Biochemist: Our target is a bacterial thioredoxin family protein, possibly one domain of a longer chain, and our binder is a nanobody. Both are numbered sequentially along the chains shown.

Target sequence: MALLESAPHAEDFLAPDFRLRDVIWDRDVSRDEVAGPHGMLVMFMCNHCPYVQRILDGIVAVGRDYQQSGVGIVAINPNDPAVVPEDSPERMRQLAHEKRFTFPYLFDPSQDTARAYGAVCTPEFMLFDRDLRLVWHGQFDDARPGNDRPVTGRDLRAALDALCLNRPIPEPPARSVGCSIKWRPA

Starting nanobody: DVQLVESGGGLVQPGGSLRLSCAASGRTFSINTMGWFRQAPGKEREFVVAINRFGGTNDAVSLEGRFTISRDNAKNTVYLQINSLRPEDTAVYYCASTLDYVLLTDGDAEYIDYWGQGTLVTVSS

Predicted complex (target, then binder):
Amino acid sequence: MALLESAPHAEDFLAPDFRLRDVIWDRDVSRDEVAGPHGMLVMFMCNHCPYVQRILDGIVAVGRDYQQSGVGIVAINPNDPAVVPEDSPERMRQLAHEKRFTFPYLFDPSQDTARAYGAVCTPEFMLFDRDLRLVWHGQFDDARPGNDRPVTGRDLRAALDALCLNRPIPEPPARSVGCSIKWRPA
Amino acid sequence: DVQLVESGGGLVQPGGSLRLSCAASGRTFSINTMGWFRQAPGKEREFVVAINRFGGTNDAVSLEGRFTISRDNAKNTVYLQINSLRPEDTAVYYCASTLDYVLLTDGDAEYIDYWGQGTLVTVSS
Repeated sequence: MALLESAPHAEDFLAPDFRLRDVIWDRDVSRDEVAGPHGMLVMFMCNHCPYVQRILDGIVAVGRDYQQSGVGIVAINPNDPAVVPEDSPERMRQLAHEKRFTFPYLFDPSQDTARAYGAVCTPEFMLFDRDLRLVWHGQFDDARPGNDRPVTGRDLRAALDALCLNRPIPEPPARSVGCSIKWRPA
Repeated sequence: DVQLVESGGGLVQPGGSLRLSCAASGRTFSINTMGWFRQAPGKEREFVVAINRFGGTNDAVSLEGRFTISRDNAKNTVYLQINSLRPEDTAVYYCASTLDYVLLTDGDAEYIDYWGQGTLVTVSS
């Protein structure tokens, strides 16, 4: 398991289009269907990664708390299930059911969406404004496997609140850290 | 707070059709998963159909596609079209709403946040 920090984006990065299979309802969901009047939160996450597992209840709490915020929320699993069977669409659906996700959980089998977004690890959190411009790309909070820090979503919530209130979005304290995306063999 | 009010129930003949409506109050309608459950006398409440905020639908396989759900977000209303009515379709039909993004199936009544009062459909012999 390799740990990576999220990568920076060019200025004026626009949310790439997508149309991906939602494993929960077994139908395609597009970027434009997800995007809300205040913007869009794209979360790259997976089932197997200890860094995702550590904060997963916090992610679910953010999804529930911001469901009516006007920010559309989506999770995308970029991992190849041939490499990591726990990240199969069936296992994704089971997790979303057990945790009661309030957002779609999309499977990226070609991995083209993950590449277009510049995602390198799970978890990653990318917040886009109403014009689909990237406005924040940082860590969820400072909870990690192996520390005792509370899972609060402090840093993501501060960004979401600022976006919803049309206030300057604070600089994330750190980039997201997580498990490297499990790319399909060349 | 969400209130759900069903209408359109009544007495119908076998082979007939019926359209139920569910008017929802509250600002969350457009993001909620909406559904219909039914309960025959002495039976547990069972799943009929559901629709998510993106228009994706799911229905109980045992109902053989005779039940179709639709939603009108401008009117905060969901509809249930019931075709080819049979005597075993006699039940109280409940509109249901959840904030969860769950695929509703049989046994998923626990995921429902808000229930309507129900509307009775009786299919005569």

How does the starting design sit?

Structural biologist: All three CDRs touch the target. In CDR1, T28 and I31 lie against target Q67 and Q68, and T33 meets target W25. In CDR2, N52 also packs on W25, R53 hydrogen-bonds to the backbone of target T102, and F54 rests among target V29, E33, V34 and P104. CDR3 does the most. D100 forms salt bridges with target R64 and R100, Y101 reaches from target D22 to P104, L103 covers target I24 and W25, and Y111 meets target H97 and R100. Bear in mind that the structures, and the direction of every binding change we discuss, are computed and have not been confirmed by measurement.

Biochemist: Start with F54 in CDR2. Could you check whether F54->D gives the target a stronger partner than the baseline?

Structural biologist: No, an equivalent one is predicted, so the starting design remains the baseline. The aromatic ring's packing on target V29, E33, V34 and P104 disappears, and D54 instead makes a backbone hydrogen bond to target R27. That new bond may offset the lost packing.

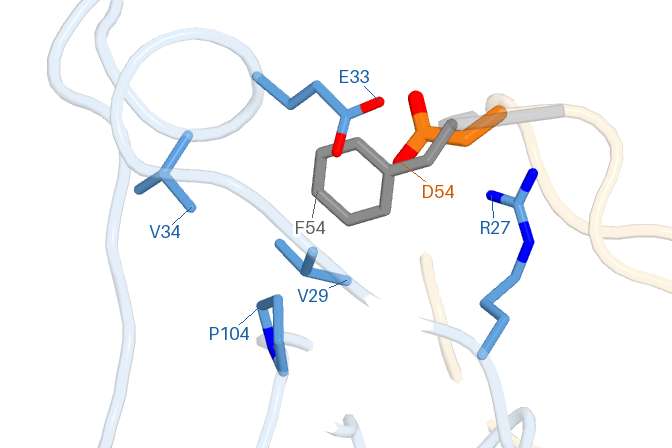
F54->D in close-up, with the old side chain in gray, the new one in orange and target R27, V29, E33, V34 and P104 in blue. These views use one predicted model apiece and draw its polar contacts as dashes; the text follows the consensus of the predictions, so the two can differ.

Biochemist: How would R53->W/F54->R/D100->E, across CDR2 and CDR3, change the interaction?

Structural biologist: It is predicted to weaken it greatly, and the baseline stays. None of the three new side chains is placed with confidence, so there are no reliable new contacts to read. F54->R does put a charge where an aromatic ring had met target V29, V34 and P104, a plausible handicap, but the three substitutions can't be separated.

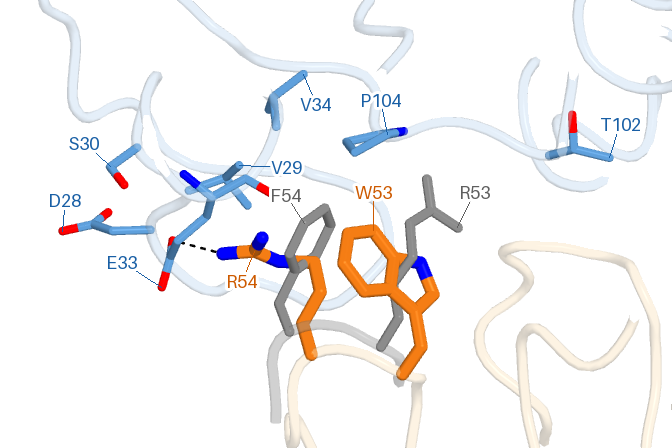
F54->R and R53->W near target D28, V29, S30, E33, V34, T102 and P104.

Biochemist: Is N32->L/L103->P, one substitution in CDR1 and one in CDR3, likely to make the binder stickier?

Structural biologist: Yes, likely stickier, and this mutant becomes the baseline. Residue 32 has no steady target contact before or after. P103 keeps the packing on target I24 and W25, while neighboring Y101 gains a backbone hydrogen bond to W25. Proline's rigidity may help hold the loop, though the pair was only tested together.

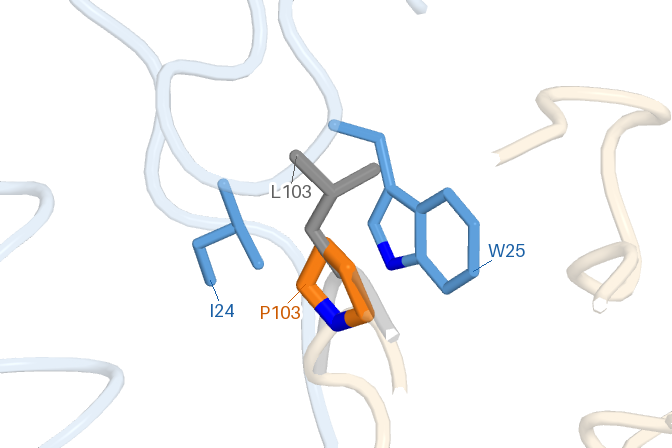
L103->P beside target I24 and W25.

Biochemist: Suppose the baseline acquires I51->V/N52->T/V102->L. Which direction would binding move?

Structural biologist: Sharply downward, by prediction, so the baseline is unchanged. V51 touches target W25 as lightly as I51 did, and T52 still packs on it. L102 keeps target H97 and R100 but loses I24. That small loss hardly explains so large a drop, and no single substitution can be blamed.

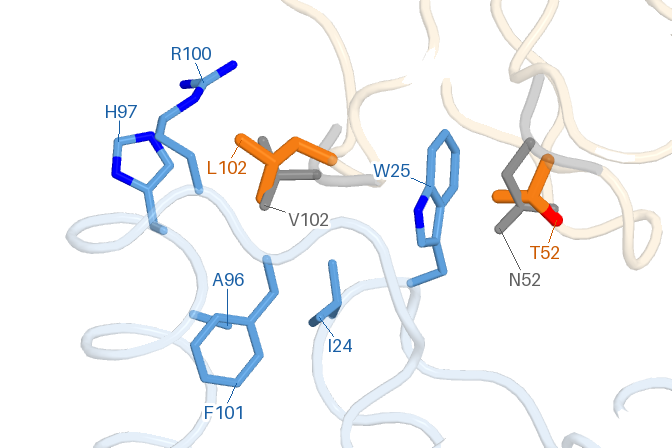
V102->L and N52->T with target I24, W25, A96, H97, R100 and F101.

Biochemist: Could you check whether T28->Y/D100->E/Y101->W makes a stronger partner than the baseline?

Structural biologist: No, a much weaker one is predicted, and the baseline holds. On paper the mutant looks respectable: Y28 adds a hydrogen bond to target Q68, E100 keeps both arginine salt bridges, and W101 keeps the packing and the bond to target D22. What goes is the backbone hydrogen bond from residue 101 to target W25, along with some V102 packing. The contacts don't account for the size of the fall.

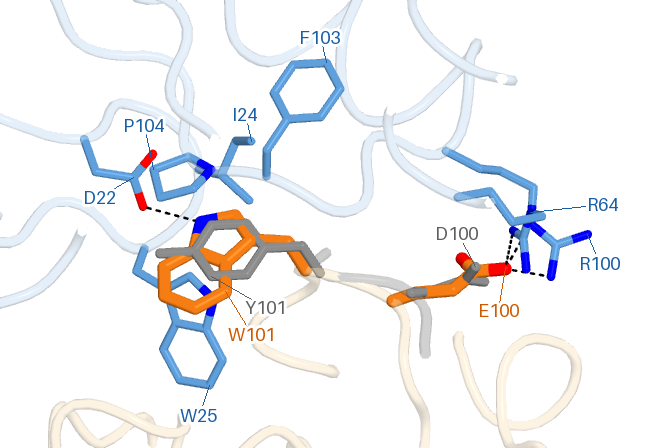
Y101->W and D100->E among target D22, I24, W25, R64, R100, F103 and P104.

Biochemist: How would A50->D, in CDR2, change the interaction?

Structural biologist: It likely wouldn't, so the baseline stays. A50 only grazes target W25, whereas D50 packs on it, and R53 regains its hydrogen bond to the backbone of target T102. Against that, V102 loses its contact with target R100. These modest gains and losses may simply cancel.

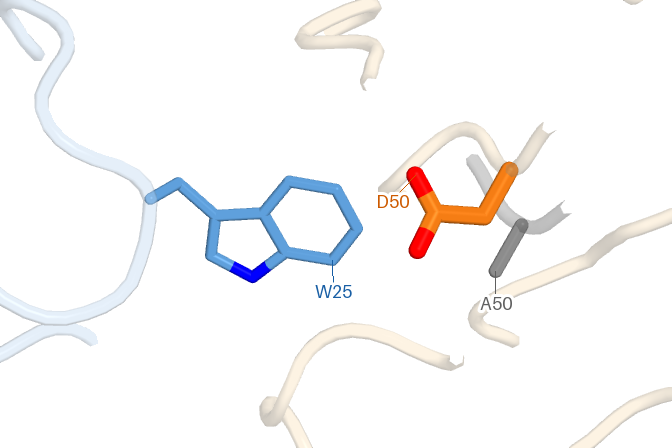
A50->D next to target W25.

Biochemist: Is L32->N/R53->W/D100->E likely to make the binder stickier?

Structural biologist: No, likely less sticky, and we keep the baseline. N32 makes only a slight contact with target Q67, and W53 trades faint touches on target I73 and P104 for one on E33. E100 holds target R100 but loses its salt bridge with R64. Losing that charge pairing may contribute, but the three changes arrive together.

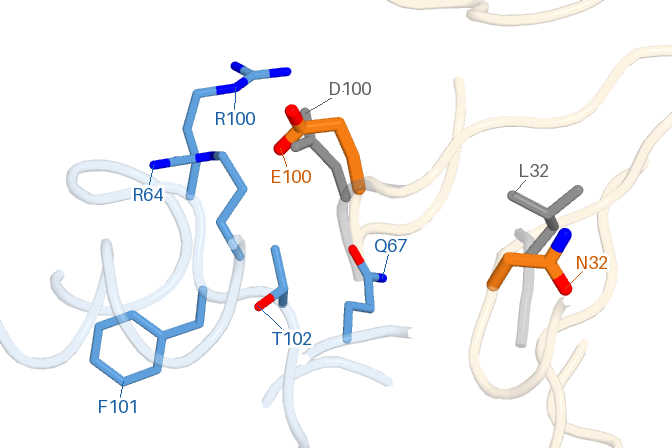
D100->E and L32->N with target R64, Q67, R100, F101 and T102.

Biochemist: If the baseline acquires N52->A/P103->Q, which way does binding move?

Structural biologist: Downward, most likely, so the baseline is retained. A52 still packs on target W25. Q103 also keeps W25 and hydrogen-bonds to the backbone of target I24, but it no longer packs on that residue, and Y101 loses its backbone bond to W25. Swapping greasy contact for polar contact beside I24 may cost something, though N52->A could equally be responsible.

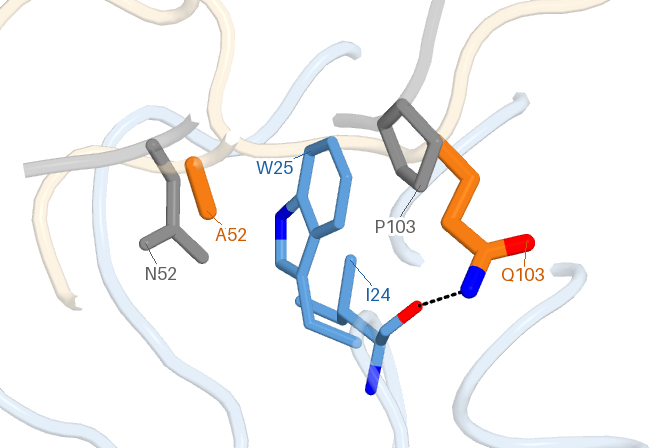
P103->Q and N52->A near target I24 and W25.

Biochemist: Back to residue 54. Could you check whether F54->Q gives a stronger partner?

Structural biologist: No, a weaker one is predicted, and the baseline stands. F54 packs on target V29, E33 and P104; Q54 merely brushes target R27, E33 and P104. R53 does regain its bond to the backbone of target T102, apparently without making up the difference. The likely cost is the lost aromatic packing, with no firm bond from Q54 in exchange.

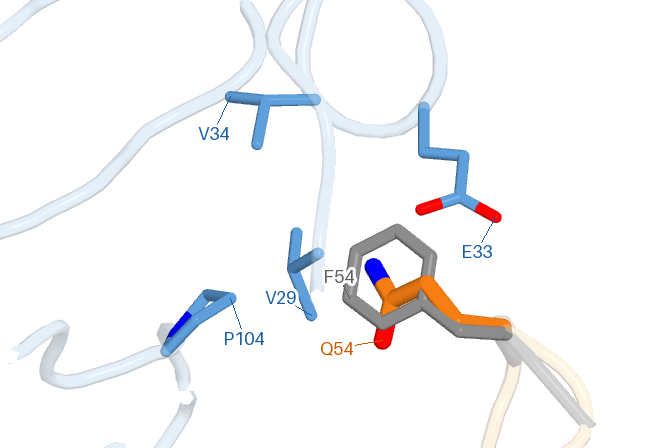
F54->Q with target V29, E33, V34 and P104.

Biochemist: How would R53->S, next door, change things?

Structural biologist: It would weaken the interaction, by prediction, and the baseline is kept. R53 only grazes target I73 and P104 here, and S53 has no steady contact at all. The shorter side chain probably gives up reach, but such thin contacts explain the result only in part.

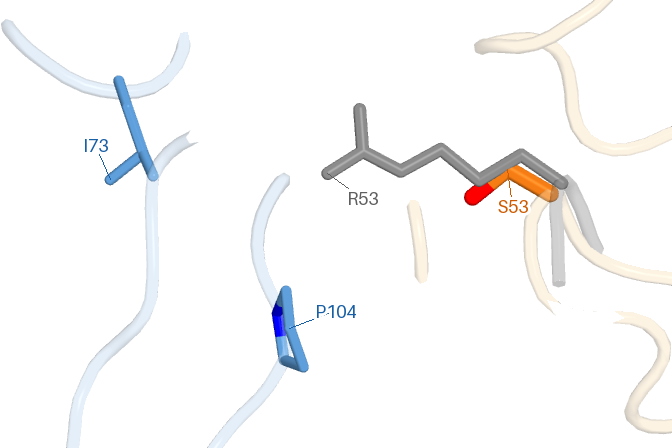
R53->S near target I73 and P104.

Biochemist: Is N52->W likely to make the binder stickier?

Structural biologist: No, likely far less sticky, so the baseline remains. N52 packs on target W25, while W52 can't be placed with confidence. A side chain this much larger may not be accommodated there, and this time the substitution stands alone.

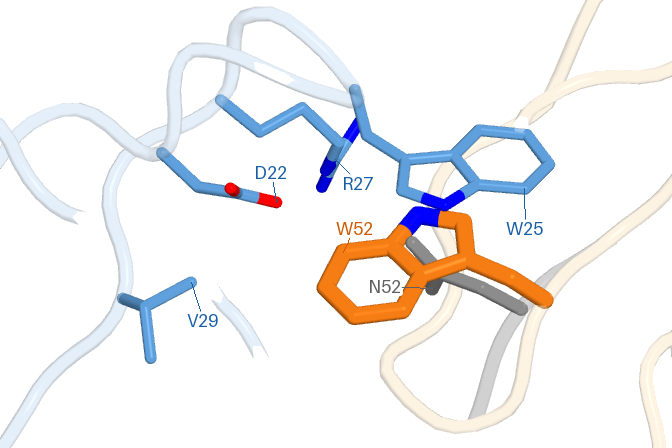
N52->W with target D22, W25, R27 and V29.

Biochemist: Suppose the baseline takes on P103->D. Which direction?

Structural biologist: Probably nowhere; binding is expected to stay flat, and the baseline is unchanged. D103 still packs on target W25 and gains a salt bridge with target R93. It loses I24, as does V102, and the backbone bond from Y101 to W25 goes too. The new charge pairing may pay for those losses.

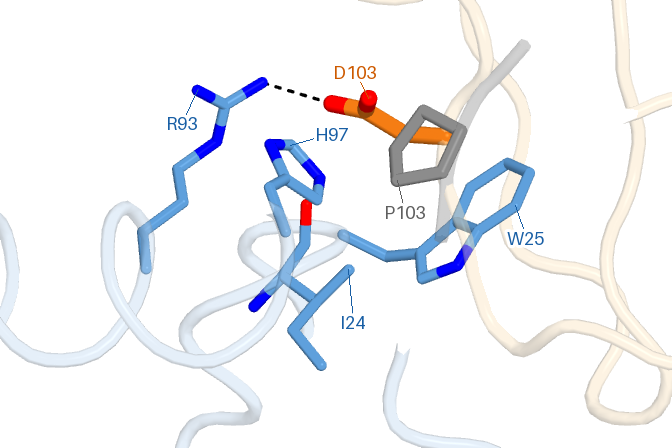
P103->D with target I24, W25, R93 and H97.

Biochemist: In CDR1, could you check whether I31->T makes a stronger partner than the baseline?

Structural biologist: Yes, a stronger partner is predicted, and this mutant is the new baseline. I31 packs on target Q67 and Q68. T31 instead hydrogen-bonds to Q67 through both its side chain and its backbone. A polar side chain probably suits these glutamines better than a greasy one, and no other substitution clouds the comparison.

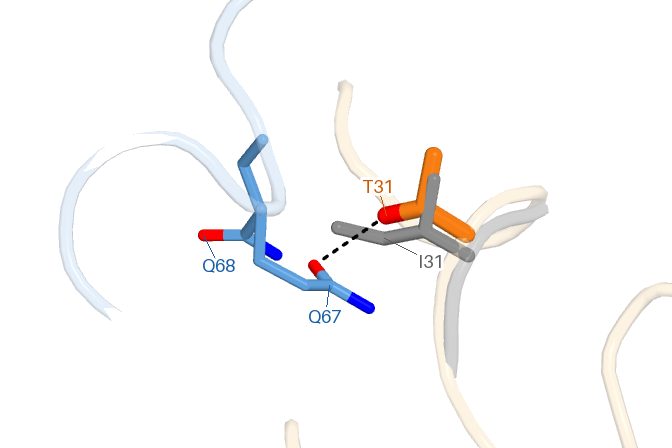
I31->T facing target Q67 and Q68.

Biochemist: How would L32->R/D108->N/Y111->H, spanning CDR1 and CDR3, change the interaction?

Structural biologist: It would strengthen it, by prediction, so this mutant becomes the baseline. L32 barely reaches target Q68, but R32 hydrogen-bonds to it. N108 gives up the salt bridge D108 had with target R100, though D100 still pairs with that arginine. H111 keeps Y111's packing on R100. The new bond to Q68 is the clearest gain, but the three weren't tested apart.

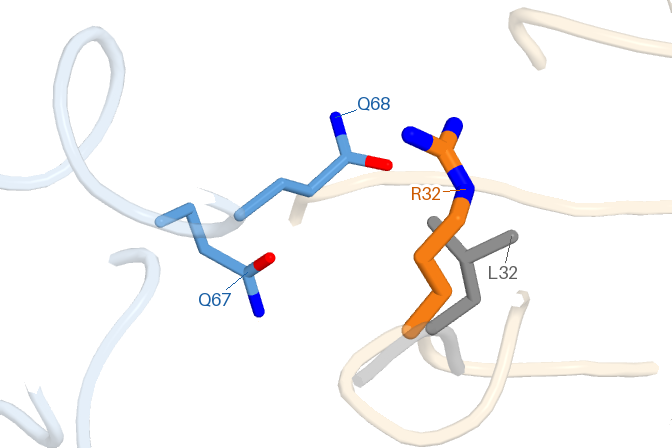
L32->R with target Q67 and Q68.

Biochemist: Is D100->A/H111->Y likely to make the binder stickier?

Structural biologist: No, likely less sticky, and the baseline stays. A100 has no steady contact, so the salt bridges to target R64 and R100 vanish. Y111 packs on R100 just as H111 did. T31 also loses its side-chain bond to target Q67. Removing a negative charge that faces two arginines is the likeliest cost, though H111->Y came along with it.

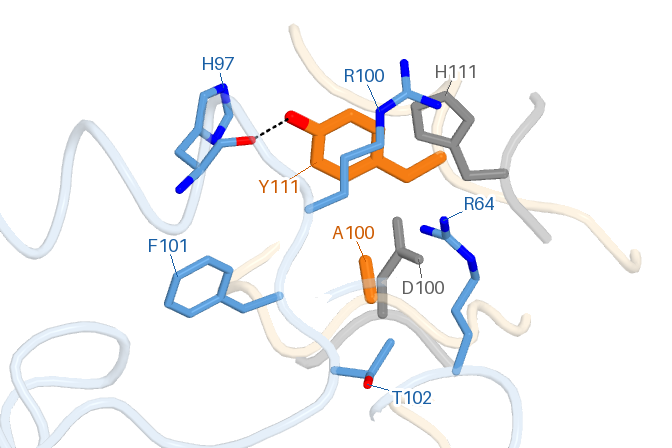
D100->A and H111->Y with target R64, H97, R100, F101 and T102.

Biochemist: If the baseline acquires G56->K/V102->W, which way does binding move?

Structural biologist: Downward, most likely, so the baseline is kept. That is despite new contacts: K56 forms a salt bridge with target E33 and bonds to the backbone of target D28, while W102 spreads over target I24, R93, A96 and H97. Meanwhile, the binder's own R27 loses its bond to target Q68, and T31 its side-chain bond to Q67. Those polar losses may outweigh the gains.

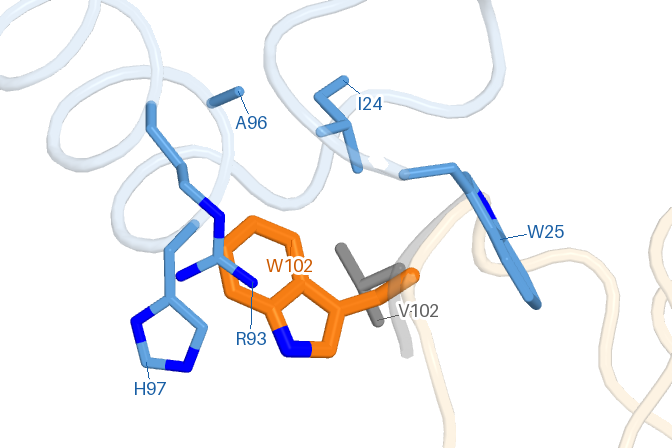
V102->W among target I24, W25, R93, A96 and H97.

Biochemist: And could you check whether N52->L gives a stronger partner?

Structural biologist: No, a far weaker one is predicted, and the baseline stands. L52 still packs on target W25, so that contact can't be what matters. Binder R27 loses its bond to target Q68, but T28 gains one. Leucine can't offer asparagine's polar amide, which may count in a way these contacts don't show.

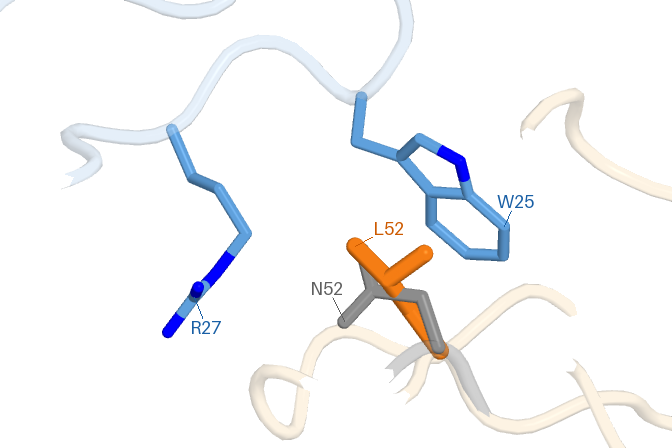
N52->L beside target W25 and R27.

Biochemist: So which design ends up best?

Structural biologist: The mutant with L32->R/D108->N/Y111->H, built on the earlier gains. Relative to the starting design it carries I31->T/N32->R/L103->P/D108->N/Y111->H, and it is predicted to bind far more strongly.

Final nanobody: DVQLVESGGGLVQPGGSLRLSCAASGRTFSTRTMGWFRQAPGKEREFVVAINRFGGTNDAVSLEGRFTISRDNAKNTVYLQINSLRPEDTAVYYCASTLDYVPLTDGNAEHIDYWGQGTLVTVSS

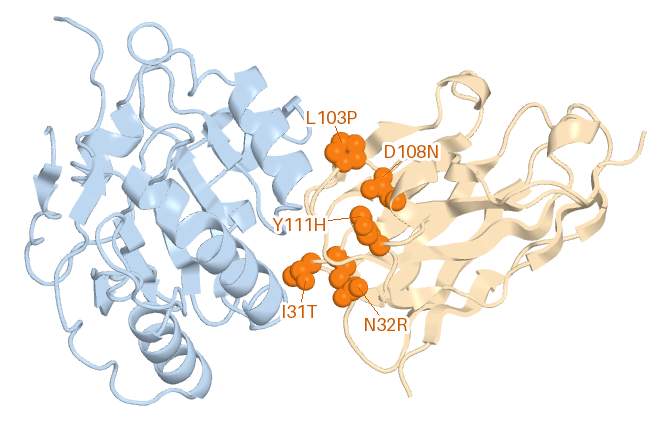
The whole final complex, with the target in pale blue, the binder in pale orange and the side chains that differ from the start as orange spheres.

Biochemist: What does this target want from a binder, then?

Structural biologist: The predictions favor polar CDR1 side chains facing target Q67 and Q68. T31 has the cleanest support; R32 fits the pattern but arrived with two other changes.

In CDR2, they favor keeping N52. Tryptophan and leucine each bring a large predicted loss alone, and the alanine and threonine mutants also fall, though with other substitutions aboard. An aromatic F54 suits target V29, V34 and P104: glutamine is predicted weaker there, while aspartate only matched the starting design. R53 also looks worth keeping, since serine alone costs binding.

In CDR3, an acid at D100 suits target R64 and R100. Every mutant that changed it is predicted weaker, but always in company, so that lesson is tentative. The same caution applies to Y101, whose tyrosine spans much of the site. Position 103 is more forgiving: proline came in with a gain, and aspartate holds level.

Above all, avoid judging a substitution by its contacts alone. Several mutants here keep or add contacts and are still predicted to bind less well.